# Sequence changes in a minibinder against TsaE

The target was the tRNA threonylcarbamoyladenosine biosynthesis protein TsaE from unclassified Flavobacteriaceae.

Target sequence: MELIYSLNEIDSISQKISNKLENKVVTFKGPMGSGKTTMIKSICRQLGFDDNVSSPTFSIVNSYENSSNDMIFHLDLYRIEKIEELMDIGIEEYLDSGNWCFIEWPEIIDRLLNFKHTQIELSILNNFKRRIKIK

Starting binder: METETHSFFVRLGERYYQFKVRVLPDDTVVEAYILARDENGKLRWAEVDPEKLQAAYEAALEEARKTPRPVLVDVTPEDLEDEPAVRAALR

All structures and binding outcomes here were predicted by computation, and none was measured in an assay.

## 1. Phe9 to Leu, Leu35 to Gly

For Phe9 to Leu with Leu35 to Gly, the predicted outcome was a large loss of affinity. In the parent, here the starting binder, Phe9 rested against target Ile89, and Leu35 against target Met71, Phe73 and Tyr94. The mutant could not be placed reliably on the target. Shrinking both strand residues probably removed too much hydrophobic surface, though their separate effects were unknown.

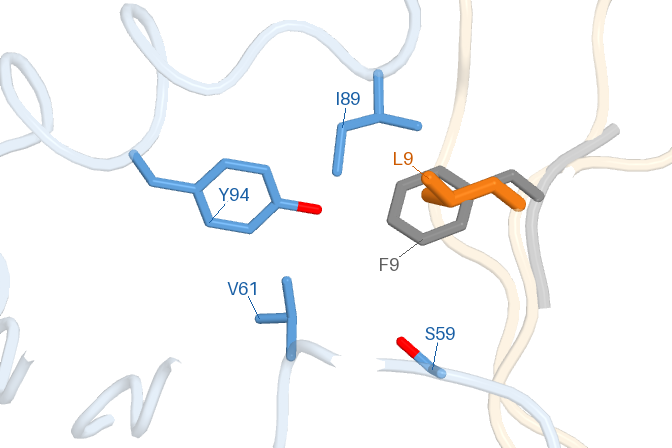
Phe9 to Leu, laid onto the parent's pose near target Val61, Ile89 and Tyr94, with the old side chain gray, the new one orange and target residues blue. The close-ups each come from a single predicted structure, whose polar contacts are dashed; the description keeps to bonds found in a majority of the models.

## 2. Tyr16 to Phe, Leu35 to Lys

With Tyr16 to Phe and Leu35 to Lys, the binder was predicted to hold the target more loosely. Phe16, in the second strand, preserved the backbone hydrogen bond to target Asp88 and the packing against Asp88 and Ile89. Lys35 hydrogen-bonded to target Ser63 and still touched Phe73 and Tyr94, but left Met71. Binder Leu43 also lost target Ser97 and Asn99. A charge beside this hydrophobic patch was the likelier cause.

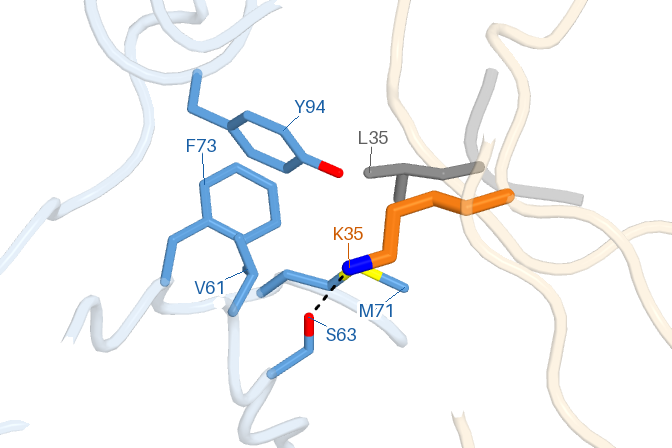
Leu35 to Lys, with target Ser63, Met71, Phe73 and Tyr94.

## 3. Gln18 to Thr, Lys42 to His

The call for Gln18 to Thr with Lys42 to His was that predicted binding went down. In the second strand, Thr18 kept the hydrogen bond to target Tyr94 but not the one to the Val61 backbone, probably being too short. In the fourth strand, His42 lay against target Gly98, ending an encounter between like charges with target Lys24. Any benefit from that relief was insufficient.

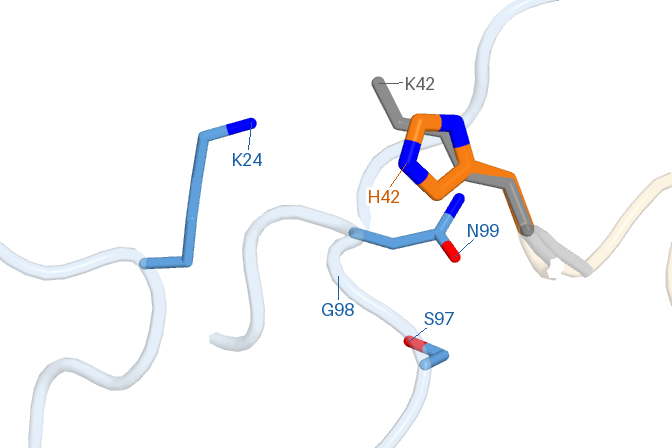
Lys42 to His, with target Lys24, Ser97, Gly98 and Asn99.

## 4. Ser7 to Glu

Ser7 to Glu had a favorable effect on predicted binding. Ser7, in the first strand, had only grazed target Phe58 and Ser59. Glu7 packed against target Val53, Asn62 and Ser63 and hydrogen-bonded to both the backbone and side chain of Ser63. Its length and carboxylate apparently suited these donors. Binder Lys42 also traded its proximity to target Lys24 for a salt bridge with Asp70, although Leu43 lost target Tyr94 and Asn99. This mutant became the parent.

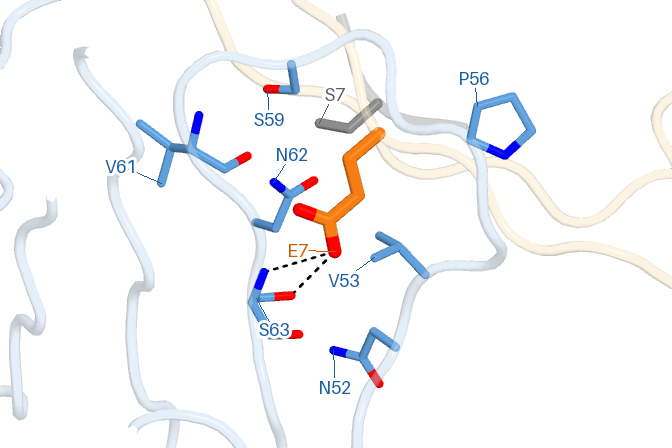
Ser7 to Glu, with target Val53, Asn62 and Ser63.

## 5. Glu14 to Gly

When Glu14 to Gly was applied, predicted binding fell. Neither residue at this loop position touched the target consistently, and binder His6 even gained contact with target Ser55. The contacts did not explain the result, though glycine may have loosened the loop.

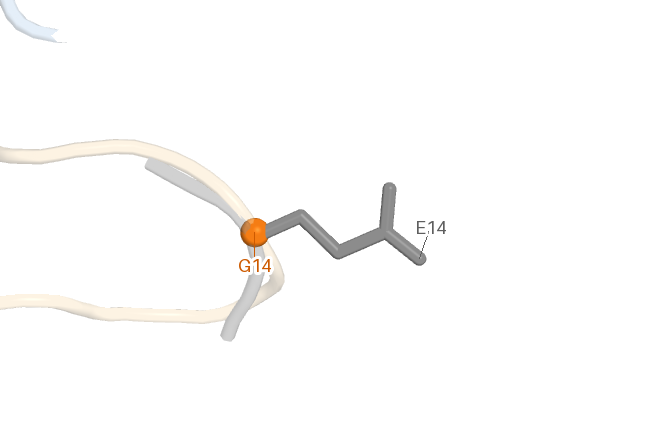
Glu14 to Gly, with no target residue close enough to be drawn.

## 6. Glu7 to Trp, Lys20 to Asn

Once Glu7 to Trp and Lys20 to Asn were in the sequence, expected affinity was far lower. Trp7 lost the hydrogen bonds to target Ser63 and merely brushed the surface nearby. Asn20, in the second strand, gave up the salt bridge to target Glu65. Binder His6 and Phe8 also came away from target Phe58, suggesting that the bulky indole disturbed the first strand, but either substitution could have contributed.

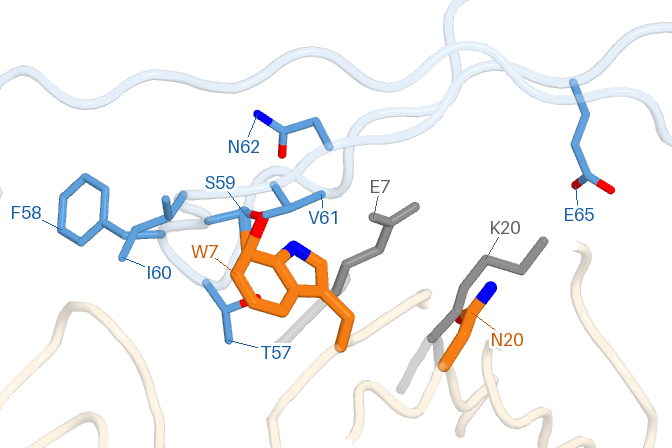
Glu7 to Trp and Lys20 to Asn, with target Thr57, Phe58, Asn62 and Glu65.

## 7. Glu7 to Ile, Pro68 to Gly

For Glu7 to Ile with Pro68 to Gly, the prediction was a loss of affinity. Ile7 exchanged glutamate's contacts around target Ser63 for a backbone hydrogen bond to Thr57, and binder Thr5 lost its hydrogen bond to target Ser54. In a loop, Gly68 dropped proline's backbone hydrogen bond to target Arg79. As with tryptophan, position 7 no longer offered a side-chain acceptor, a plausible reason for the decline.

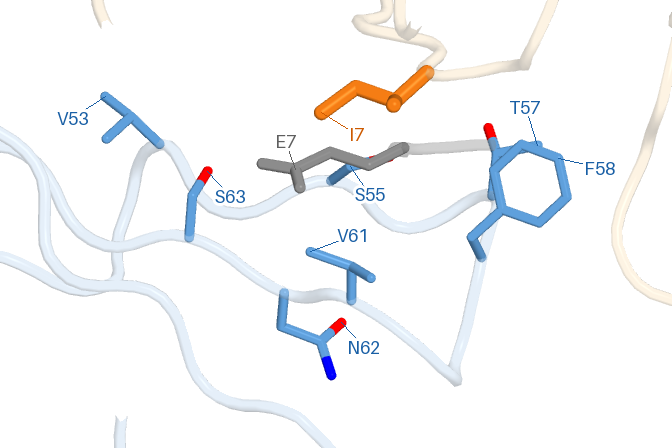
Glu7 to Ile, with target Val53, Thr57, Asn62 and Ser63.

## 8. Tyr16 to Trp, Arg69 to Lys

Carrying Tyr16 to Trp and Arg69 to Lys, the binder was modelled as binding less tightly. Trp16 still lay against target Asp88 and Ile89 but lacked the backbone hydrogen bond to Asp88, perhaps because the larger ring shifted the strand. Lys69, in a loop, kept the salt bridge to target Glu81 and lost the one to Glu85. Neither loss was tested alone.

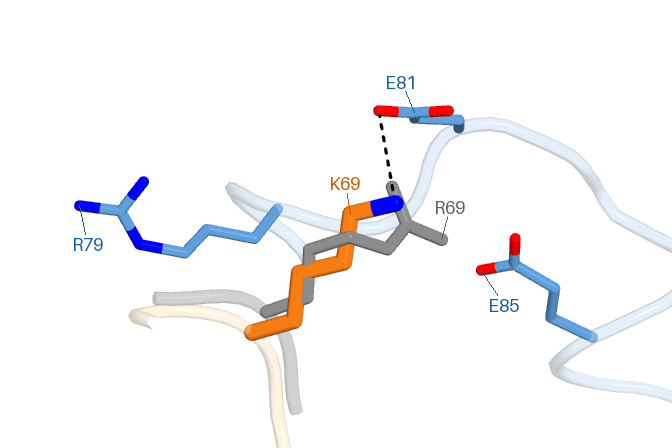
Arg69 to Lys, with target Arg79, Glu81 and Glu85.

## 9. Pro68 to Gly, Val75 to Phe

The call for Pro68 to Gly with Val75 to Phe was that predicted binding went up. Gly68 retained only a faint contact with target Arg79 in place of the backbone hydrogen bond, and loop position 75 had no persistent target contact before or after. The contacts left the gain unexplained. Since Gly68 was tolerated here, Ile7 became the likelier problem in mutant 7. Both substitutions were carried into the new parent.

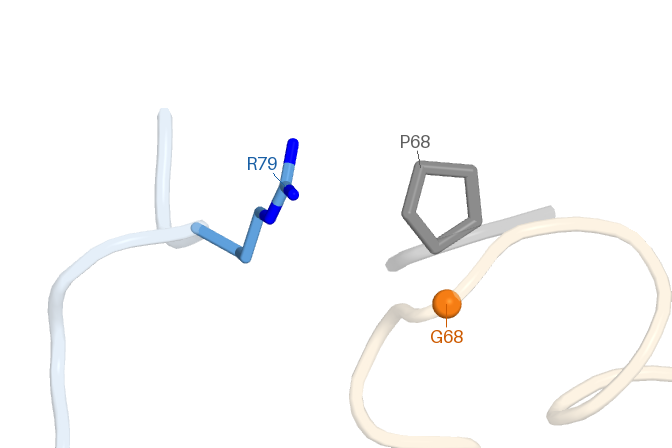
Pro68 to Gly, with target Arg79.

## 10. Tyr16 to Arg, Gln18 to Asp

Tyr16 to Arg with Gln18 to Asp had a strongly unfavorable effect on predicted binding. In the parent, Tyr16 engaged target Asp88 and Ile89, while Gln18 both packed against and hydrogen-bonded to target Val61 and Tyr94. No dependable binding arrangement emerged for the mutant. New charges beside these largely hydrophobic residues were probably costly, and aspartate could not replace glutamine as a hydrogen-bond donor.

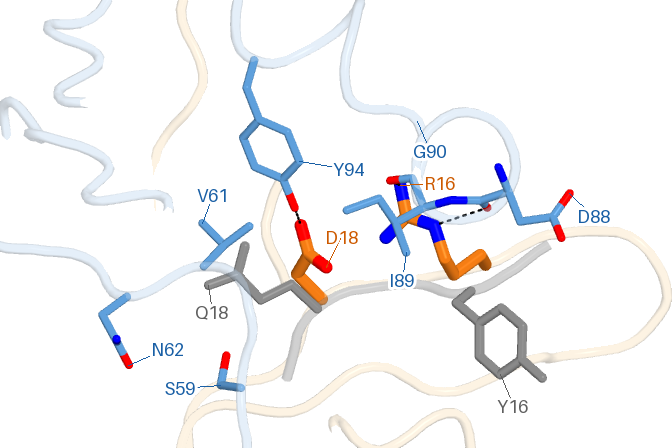
Tyr16 to Arg and Gln18 to Asp, with target Val61, Asp88, Ile89 and Tyr94.

## 11. Phe9 to Ala, Arg15 to Tyr

When Phe9 to Ala and Arg15 to Tyr were introduced, computed binding weakened. In this parent, Phe9 packed against target Val61, Ile89 and Tyr94, none of which Ala9 reached. Tyr15, in the second strand, only skimmed target Asp88, forfeiting arginine's salt bridge to Glu93 and hydrogen bond to the Ile89 backbone. As in mutant 1, removing the ring at position 9 may have left a hydrophobic gap.

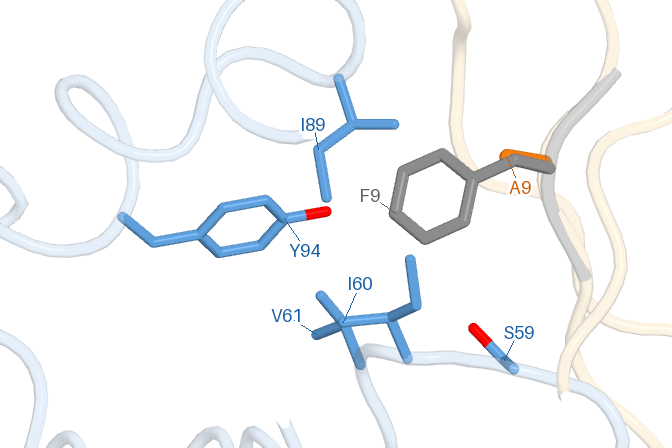
Phe9 to Ala, with target Val61, Ile89 and Tyr94.

## 12. Arg44 to Ile, Arg69 to Pro

Once Arg44 to Ile and Arg69 to Pro were in place, expected affinity was higher. Ile44, in the fourth strand, gave up arginine's contacts with target Asn69 and Asp70 and scarcely reached Met71. Pro69 lost the salt bridge to target Glu81 but packed against Phe58 and made a backbone hydrogen bond to Arg79. Proline may have set the loop against Phe58, although the gain belonged to the pair. Neither arginine's salt bridge was indispensable, and this mutant became the parent.

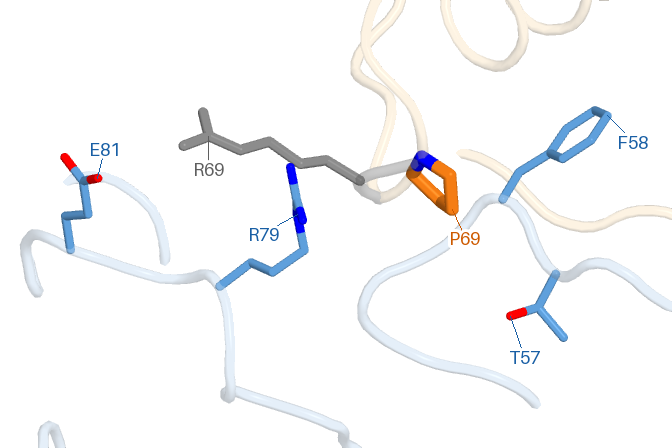
Arg69 to Pro, with target Phe58, Arg79 and Glu81.

## 13. Gln18 to Ile, Val71 to Thr

For Gln18 to Ile with Val71 to Thr, the predicted outcome was reduced affinity. Ile18 still touched target Val61 but lost the hydrogen bonds to Val61 and Tyr94, and binder Phe9 parted from Tyr94. In the loop, Thr71 kept valine's contacts with target Phe58 and added a hydrogen bond to its backbone. That made the loss of glutamine's amide the more plausible cause.

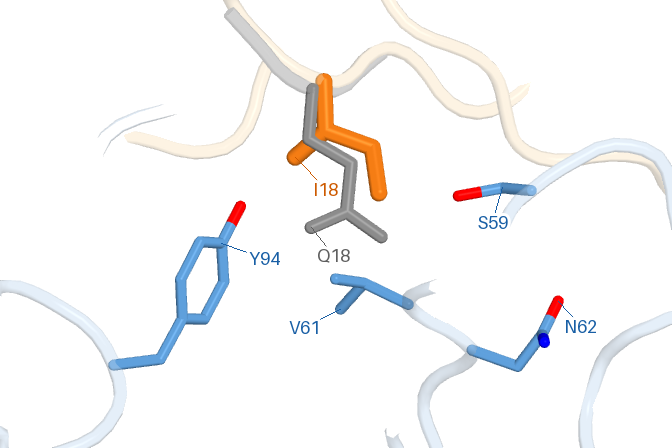
Gln18 to Ile, with target Val61 and Tyr94.

## 14. Phe8 to Trp

With Phe8 to Trp, the binder was predicted to grip the target more loosely. Both rings packed against target Phe58 from the first strand, so the contacts offered no explanation. The larger indole may have fitted less well among the binder residues surrounding Phe58.

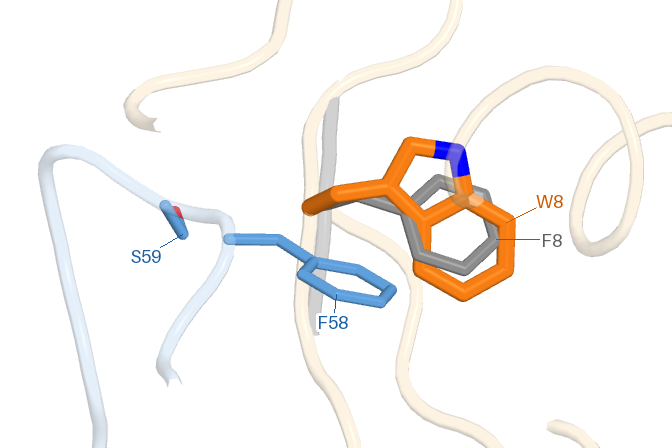
Phe8 to Trp, with target Phe58 and Ser59.

## 15. His6 to Leu, Arg15 to Gln

The call for His6 to Leu with Arg15 to Gln was that predicted binding stayed about flat. Leu6 packed against target Phe58 as histidine had. Gln15 lost the salt bridge to target Glu93 and only grazed Asp88, while binder Glu4 and Tyr57 lost target Ser54 and Phe58, respectively. Either these contacts mattered little, which would point to Ala9 in mutant 11, or leucine compensated. The parent was retained.

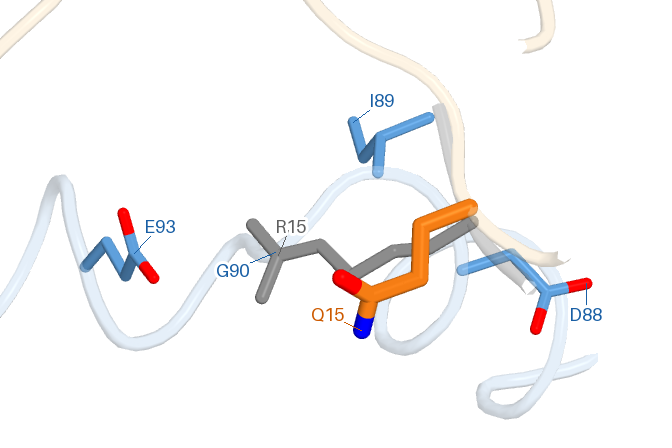
Arg15 to Gln, with target Asp88, Ile89 and Glu93.

## 16. Glu7 to Lys, Gln18 to Phe

Glu7 to Lys with Gln18 to Phe had a markedly unfavorable effect on predicted binding. Lys7 hydrogen-bonded to target Asn62 and Ser63 but lacked glutamate's packing, and binder Thr5 lost its backbone pairing with target Ser54. Phe18 touched target Val61 without glutamine's hydrogen bonds. Both changes may have hurt, and polar contacts at position 7 were evidently not enough to rescue the pair.

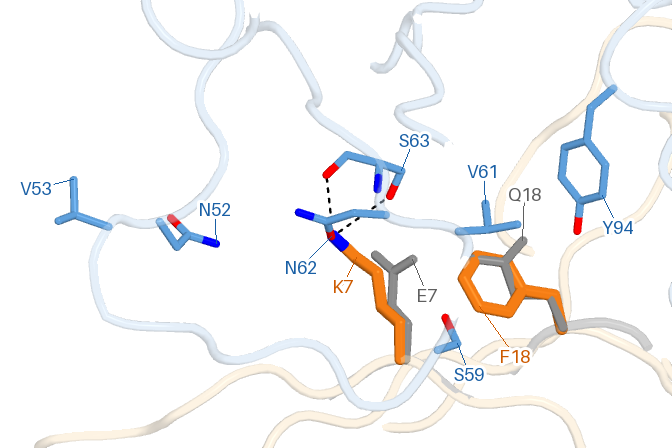
Glu7 to Lys and Gln18 to Phe, with target Val53, Val61, Asn62, Ser63 and Tyr94.

## The best design and what the target favors

Mutant 12 was the best overall, with a confidently modelled interface and far stronger predicted binding than the starting binder. It carried Ser7 to Glu, Arg44 to Ile, Pro68 to Gly, Arg69 to Pro and Val75 to Phe.

Final binder: METETHEFFVRLGERYYQFKVRVLPDDTVVEAYILARDENGKLIWAEVDPEKLQAAYEAALEEARKTGPPVLVDFTPEDLEDEPAVRAALR

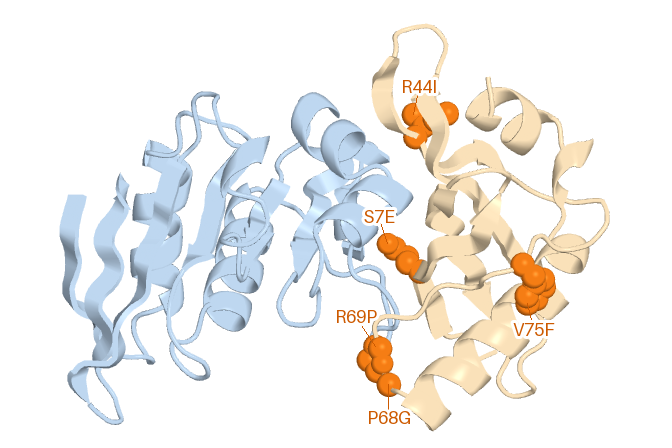
The final complex, with the target pale blue, the binder pale orange and side chains that differ from the start as orange spheres.

The predictions favored glutamate at binder position 7, packed against the target and hydrogen-bonded to its Ser63. This was the only gain traced to a single substitution. They also favored glutamine at position 18, linking target Val61 and Tyr94. Every mutant that replaced Glu7 or Gln18 fared worse, though each carried another change.

Hydrophobic residues appeared to carry much of the rest. Binder Phe9 covered target Val61, Ile89 and Tyr94, Leu35 covered Met71, Phe73 and Tyr94, and Tyr16 lay against Ile89 while pairing with the Asp88 backbone. Target Phe58 was enclosed by binder His6, Phe8, Tyr57, Ala60, Ala64, Pro69 and Val71.

The predictions argued against shrinking positions 9 or 35, placing charges at 16, 18 or 35, enlarging the rings at 8 or 16, and putting glycine at 14. Only the results for positions 8 and 14 came from lone substitutions. Salt bridges from binder Arg15, Arg44 and Arg69 seemed replaceable, while the one from Lys20 was never tested alone. Overall, the predictions favored snug hydrophobic packing and well-placed hydrogen bonds over extra bulk or peripheral charge pairs.